A minibinder against a Caldicellulosiruptor cupin barrel protein

The target was the Cupin 2 conserved barrel domain protein from Caldicellulosiruptor.

Target sequence: MPKRNIKEEPVMFGDPGFSSWGIAYYKKGQKNIVERHTHDCDEYYFVLEGKLKVTSEDKEYILEKGDMLWTKMGDFHEIVEALEDTTMFWLEGPLMGKRRKGHQYEL

Starting binder: MKLKDVYEKLKKSGKYDVVFFEDPEDGLIFLFILDKETKPAIVMFKKNATVENLKSKIKKLIEETGAEFAKELLELLNS

Backbone model:
């Protein structure tokens, strides 16, 4: 199960660092937000506000405020629906010797 | 000094990418600090987090890894 509670610990210290990050905003009822895909790095979602339905390795998870999802490199994941207005920070670990091609599965 | 002031101080230094979020309803705080050049980072995601919580986590990171990023960050926070 990739879902973690991180309230007491930092998520990570990168070695040699993180490759990308951002803040996403979704409206309640928004669906098919990010299609099923994978990365050549670890990825982390932090739900700052709201409620988000996601999948990781084809299992469904409901992330609420204070929840984190850690998807390991190579895991397929998907953002299915915002069940409430949602603010989420996403963070990606170091690439495994490859440069990301601008969200390849979407291009 | 509060974590919001830490965010402002780090942002002004020009050395870090910093994201700060504070939920007034339940006190949930998210703080992300990344060194722009070398890309190491720390995340704190905690209700009612304090500057002391942040410094404590940085000190532990220094003890465990010796990371230069963590040493420089702590020095800046103590200045």

All structures and binding outcomes described here were computed, not measured.

The first candidate made three edits to the starting binder, which served as the reference: F21V, P40F and F45R. F21 had rested on target L48, P40 on target F13, and F45 on target I6, F46, L48 and G66. Were the binder to take on all three, the predicted result would be a large loss of binding. No reliable pose emerged. Placing charged arginine among nonpolar groups may have been costly, though the edits could not be judged separately.

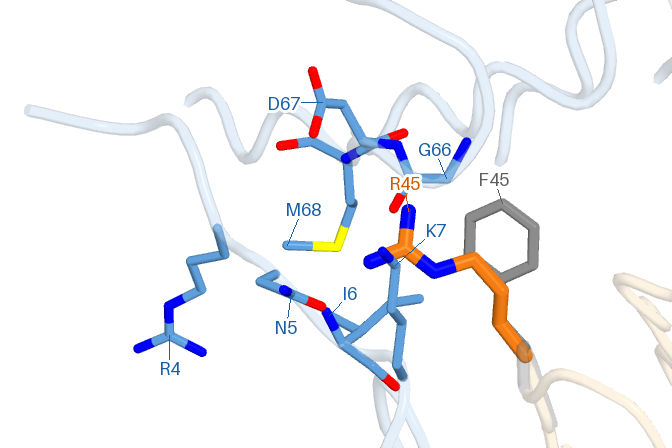
F45R overlaid on the reference pose near target I6, G66 and M68, with the old side chain gray, the new one orange and target residues blue. Dashes in these pictures mark polar contacts in a single prediction; only those that persist from model to model count as bonds in the text.

F45Q changed only the ring lying against target I6, F46, L48 and G66. Predicted binding deteriorated sharply versus the reference, and the complex had no dependable arrangement. A polar amide was probably a poor substitute for phenylalanine on this hydrophobic patch.

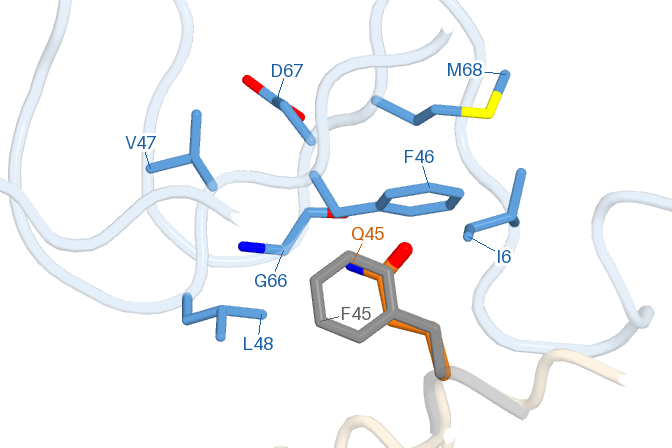
F45Q overlaid on the reference pose near target I6, F46 and L48.

Next came D17I and K46F. Binder D17 had touched target W21, while K46 had no lasting contact. Per the model, the pair probably left recognition of the target intact. I17 still met W21 and the new ring reached target P10, but neither contact seemed to add much. The edits were not kept.

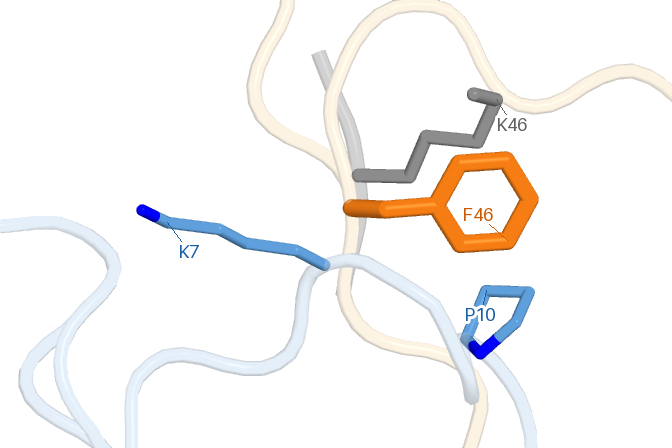
K46F beside target K7 and P10.

Another candidate combined D23N, F45I and F69Y. D23 had formed a salt bridge with target K65 while lying near the like-charged E49, F45 had covered the target F46 patch, and F69 had touched target F13. The model judged the combination affinity-reducing. The pose shifted: N23 met target W70, Y69 grazed target V11, and I45 moved to target F18 and L91, with backbone hydrogen bonds to F13 and D15. These contacts apparently did not replace the original anchors.

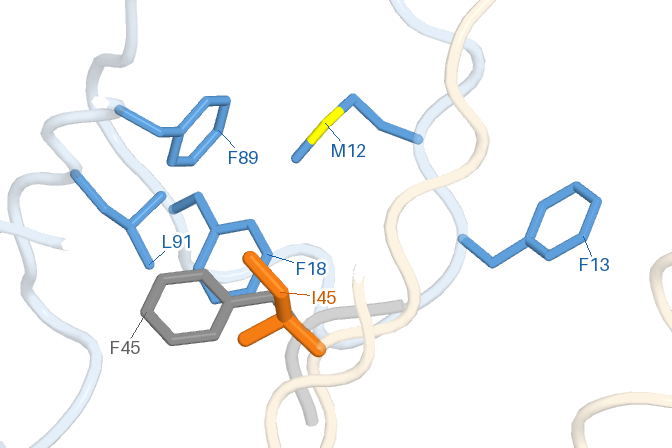
F45I near target F13, F18 and L91, with the old binder overlaid on the new pose.

D23W and F45L replaced that same salt-bridging aspartate and the ring on target F46 and L48. The predicted bond with the target was far weaker than in the reference, with no settled pose. Leucine preserved hydrophobicity, so the ring's shape, the ion pair or both may have mattered.

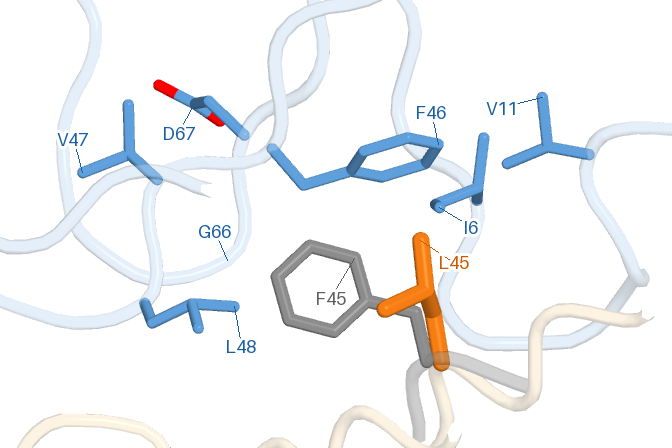
F45L overlaid on the reference pose near target I6, F46 and L48.

F30G and K39Y followed. F30 had contacted target F46, L48 and F89; K39 had touched target G17 and made a backbone hydrogen bond with F18. With both edits, the expected result was a large loss of binding, and the binder could not be placed reliably. Glycine may have left a cavity and loosened the strand, although the tyrosine could also have contributed.

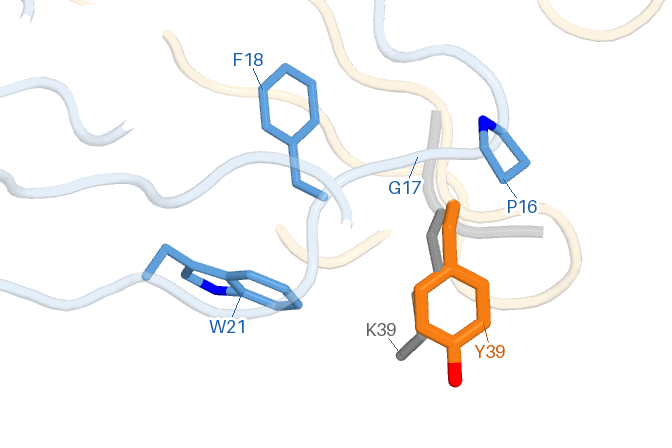
K39Y overlaid on the reference pose near target G17, F18 and W21.

L34K and F45M altered the leucine on target W21 and the ring on the target F46 patch. Modelled binding fell far below the reference, without a trustworthy pose. Adding charge at one nonpolar contact and a flexible chain at another could each have disturbed packing.

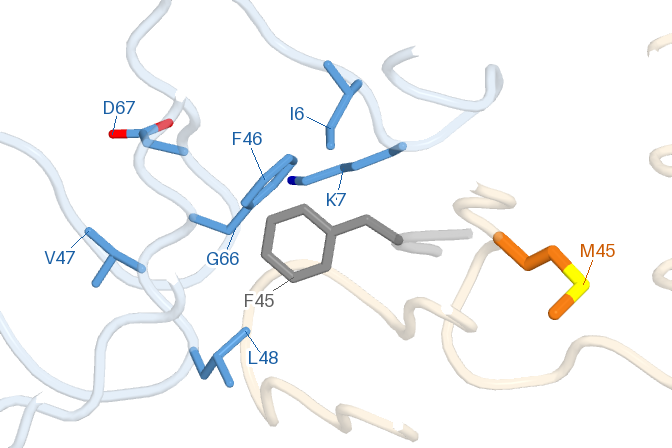
F45M overlaid on the reference pose near target I6, F46 and L48.

The next edits were V19R, D26Q and F32I. V19 had touched target F89, D26 had paired with target K65, and F32 had spanned target W21, F89 and L91. Per the model, they probably impaired recognition severely. No pose was well supported, and the added charge, lost salt bridge and missing ring were all plausible causes.

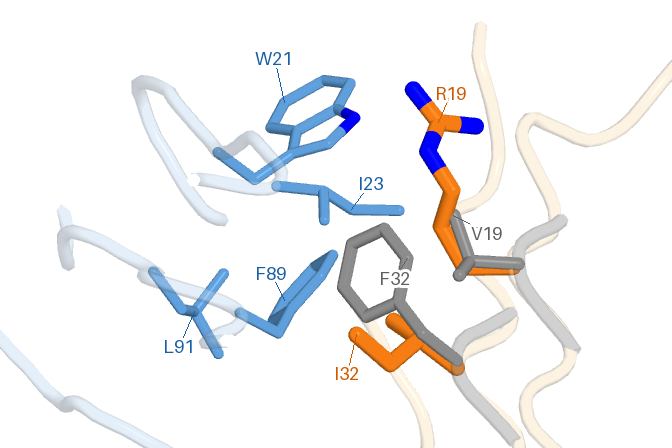
V19R and F32I overlaid on the reference pose near target W21, I23, F89 and L91.

D17F and F32V changed two residues on target W21, the second also touching F89 and L91. This was predicted to be an affinity-reducing change, and the pose was uncertain. Valine was perhaps too short to span the three target side chains, though its effect was not isolated.

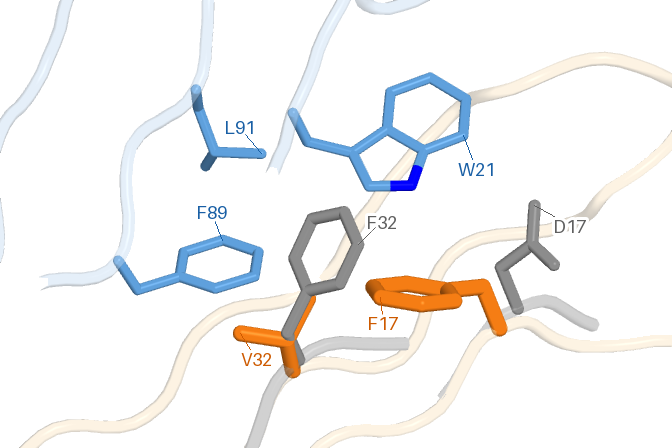
F32V and D17F near target W21, F89 and L91.

K47D reversed the charge of a binder residue with no steady target contact. The computed bond with the target was much weaker than in the reference, and no convincing pose formed. The contacts did not explain this, though repulsion from nearby target E8 was one possibility.

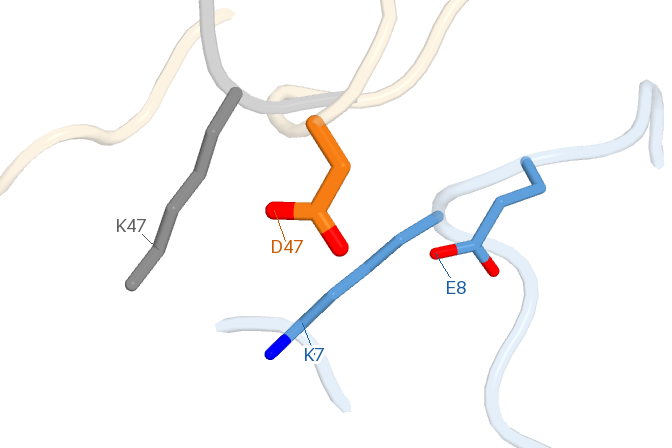
K47D overlaid on the reference pose near target K7 and E8.

F21Y added a hydroxyl to the ring resting on target L48. Were the binder to adopt it, essentially no change in binding would be expected. Tyrosine kept the contact, suggesting that the hydroxyl was tolerated but contributed little. The reference stayed.

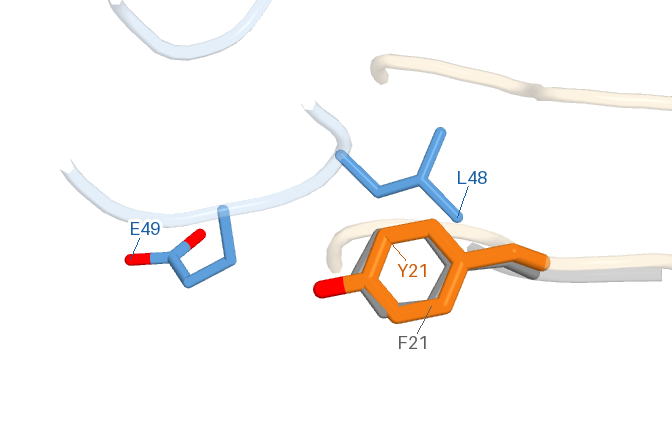
F21Y beside target L48 and E49.

F30L and K47L changed the ring on target F46, L48 and F89 and the unengaged lysine. Predicted binding improved, and this candidate became the reference. L30 kept all three partners and L47 reached target I6. Binder L28 also gained target I6 and L48, and binder F32 gained target F18. The pair probably extended the hydrophobic interface, but neither edit could take sole credit.

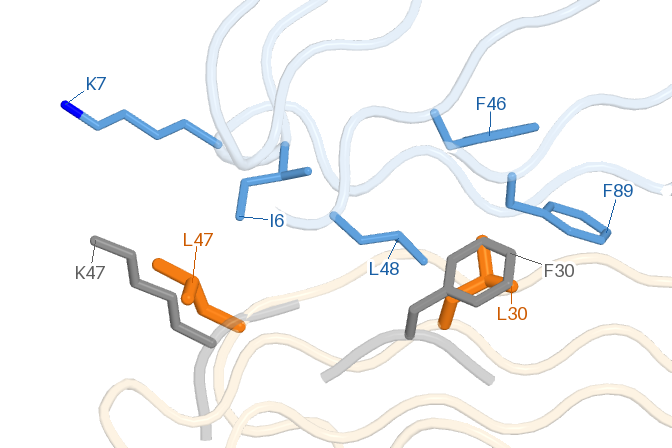
F30L and K47L among target I6, K7, F46, L48 and F89.

A41G removed a methyl group that touched target F18, at a residue whose backbone bonded to target G14. Per the model, it probably enhanced recognition, and it was carried forward. The G14 bond persisted, while binder L34 packed against target F18 and binder K39 regained its backbone bond to that residue. A salt bridge between binder K57 and target E9 was lost. Removing the methyl may have let the target's F18 loop settle more comfortably.

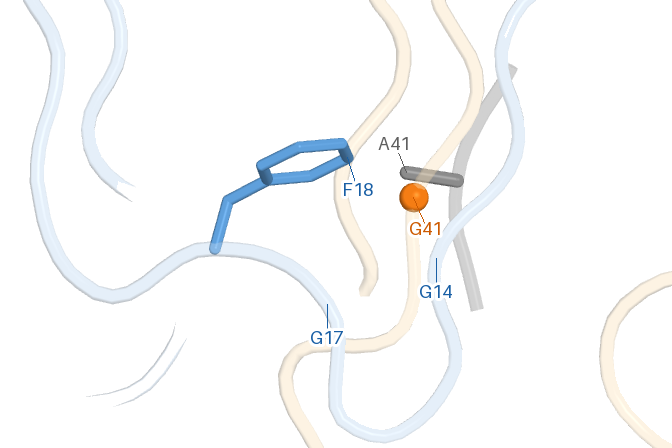
A41G beside target G14, G17 and F18.

L28F enlarged a side chain lying on target K65 and G66. The model rated it affinity-neutral. The ring also reached target I6 and K7, and binder G41 switched its backbone bond from target G14 to D15. Gains and losses along that strand may have offset any benefit, and the edit was dropped.

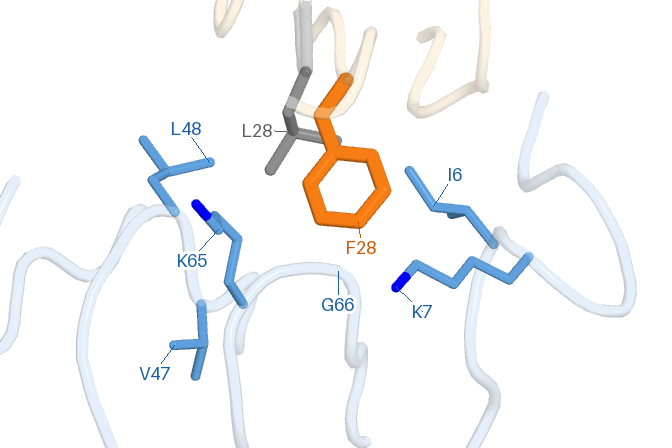
L28F near target I6, K7, K65 and G66.

V43Y replaced a valine that packed against target M12, F46 and L91 and made a backbone bond with M12. The predicted bond with the target was weaker than in the reference. Tyrosine still touched M12 and F46 and hydrogen-bonded to the M12 backbone, but lost L91, while binder I42, M44 and K57 all lost target V11. Its bulk probably disturbed the fit between the strands.

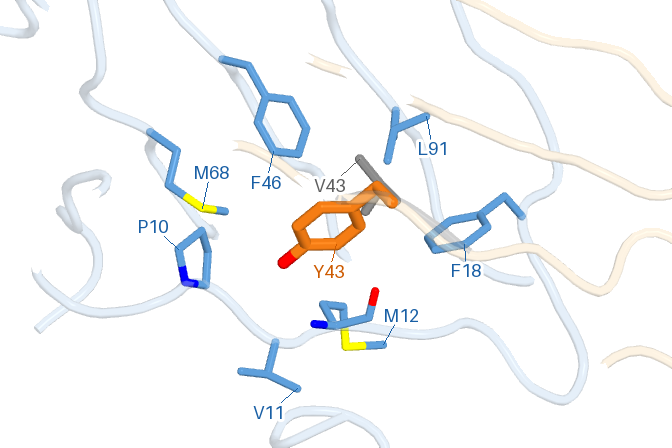
V43Y among target V11, M12, F46 and L91.

L34A, P40E and K57G changed residues touching target F18, D15 and V11, respectively. Together, they were predicted to improve binding and gave a new reference. A34 met target W21, E40 met target P16, and G57 only brushed target M12. Binder K39 gained target G17 and W21, and binder G41 bonded to target D15 instead of G14. Smaller side chains and the removal of proline may have eased the fit against the target loop, though their shares were unknown.

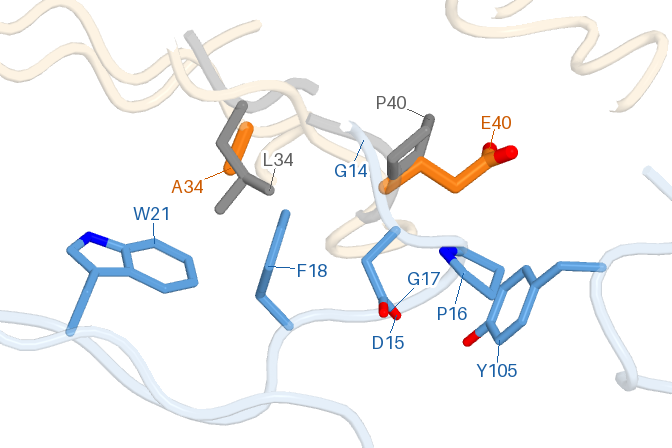
P40E and L34A near target D15, P16, F18 and W21.

D26N neutralized an aspartate paired with target K65. Modelled binding held steady, and the reference stayed. Asparagine still touched K65, although binder F21 lost target E49 and binder F45 lost target M68. This salt bridge seemed dispensable, perhaps because binder D23 could pair with the same lysine.

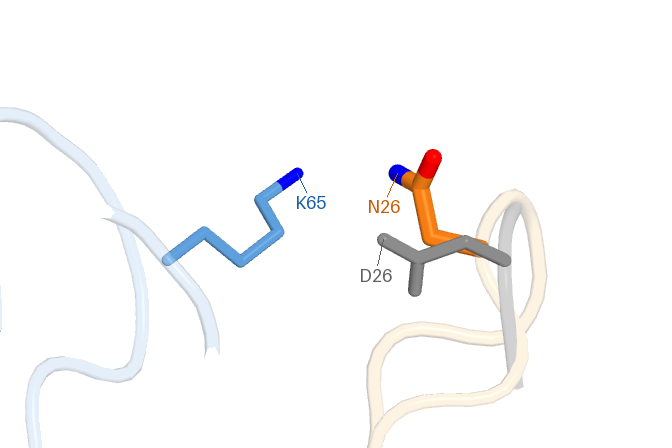
D26N beside target K65.

F45N replaced the ring that now touched target I6, F46, L48, G66 and M68, at a residue backbone-bonded to target V11. Per the model, it probably impaired recognition, and it was not kept. Asparagine preserved the backbone bond but, of the five packing partners, reached only I6 and F46. Like glutamine earlier, it presumably offered too little nonpolar surface.

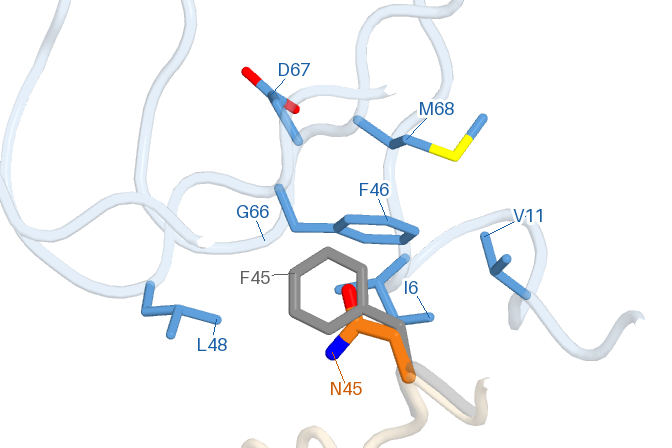
F45N among target I6, F46, L48, G66 and M68.

The best design carried F30L, L34A, P40E, A41G, K47L and K57G. It was predicted to bind far better than the starting binder, with a confidently modelled interface.

Final binder: MKLKDVYEKLKKSGKYDVVFFEDPEDGLILLFIADKETKEGIVMFKLNATVENLKSGIKKLIEETGAEFAKELLELLNS

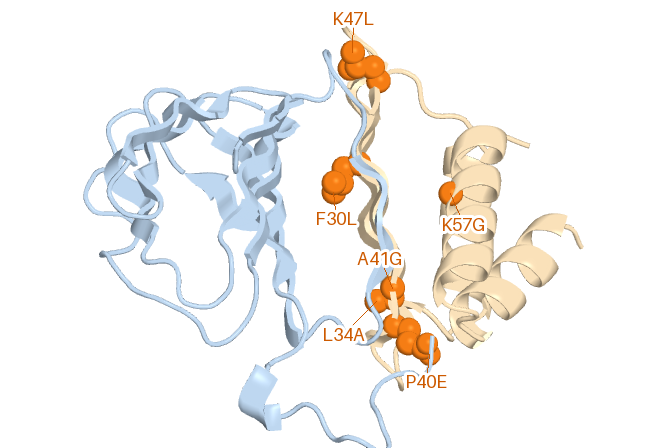
The final complex, with the target pale blue, the binder pale orange and side chains that differ from the start as orange spheres.

Against this target, the predictions favor a hydrophobic sheet face covering target I6, W21, F46, L48, F89 and L91. Phenylalanine at binder position 45 appears central: every candidate replacing it fared worse, although only the polar replacements were tested alone. The predictions also support phenylalanine at 32, compact valine rather than tyrosine at 43, and leucines at 30 and 47 as a pair. Position 21 accepts phenylalanine or tyrosine, and 28 leucine or phenylalanine.

Along the edge, the predictions favor backbone hydrogen bonds from binder positions 39, 41, 43 and 45 to target F18, D15, F13 and V11, with glycine at 41 and the combination of A34, E40 and G57. Binder D23 supplies a salt bridge to target K65, while the charge at 26 seems optional. They disfavor aspartate at 47, polar side chains at 45 and, less certainly, charges or cavities elsewhere on the hydrophobic face.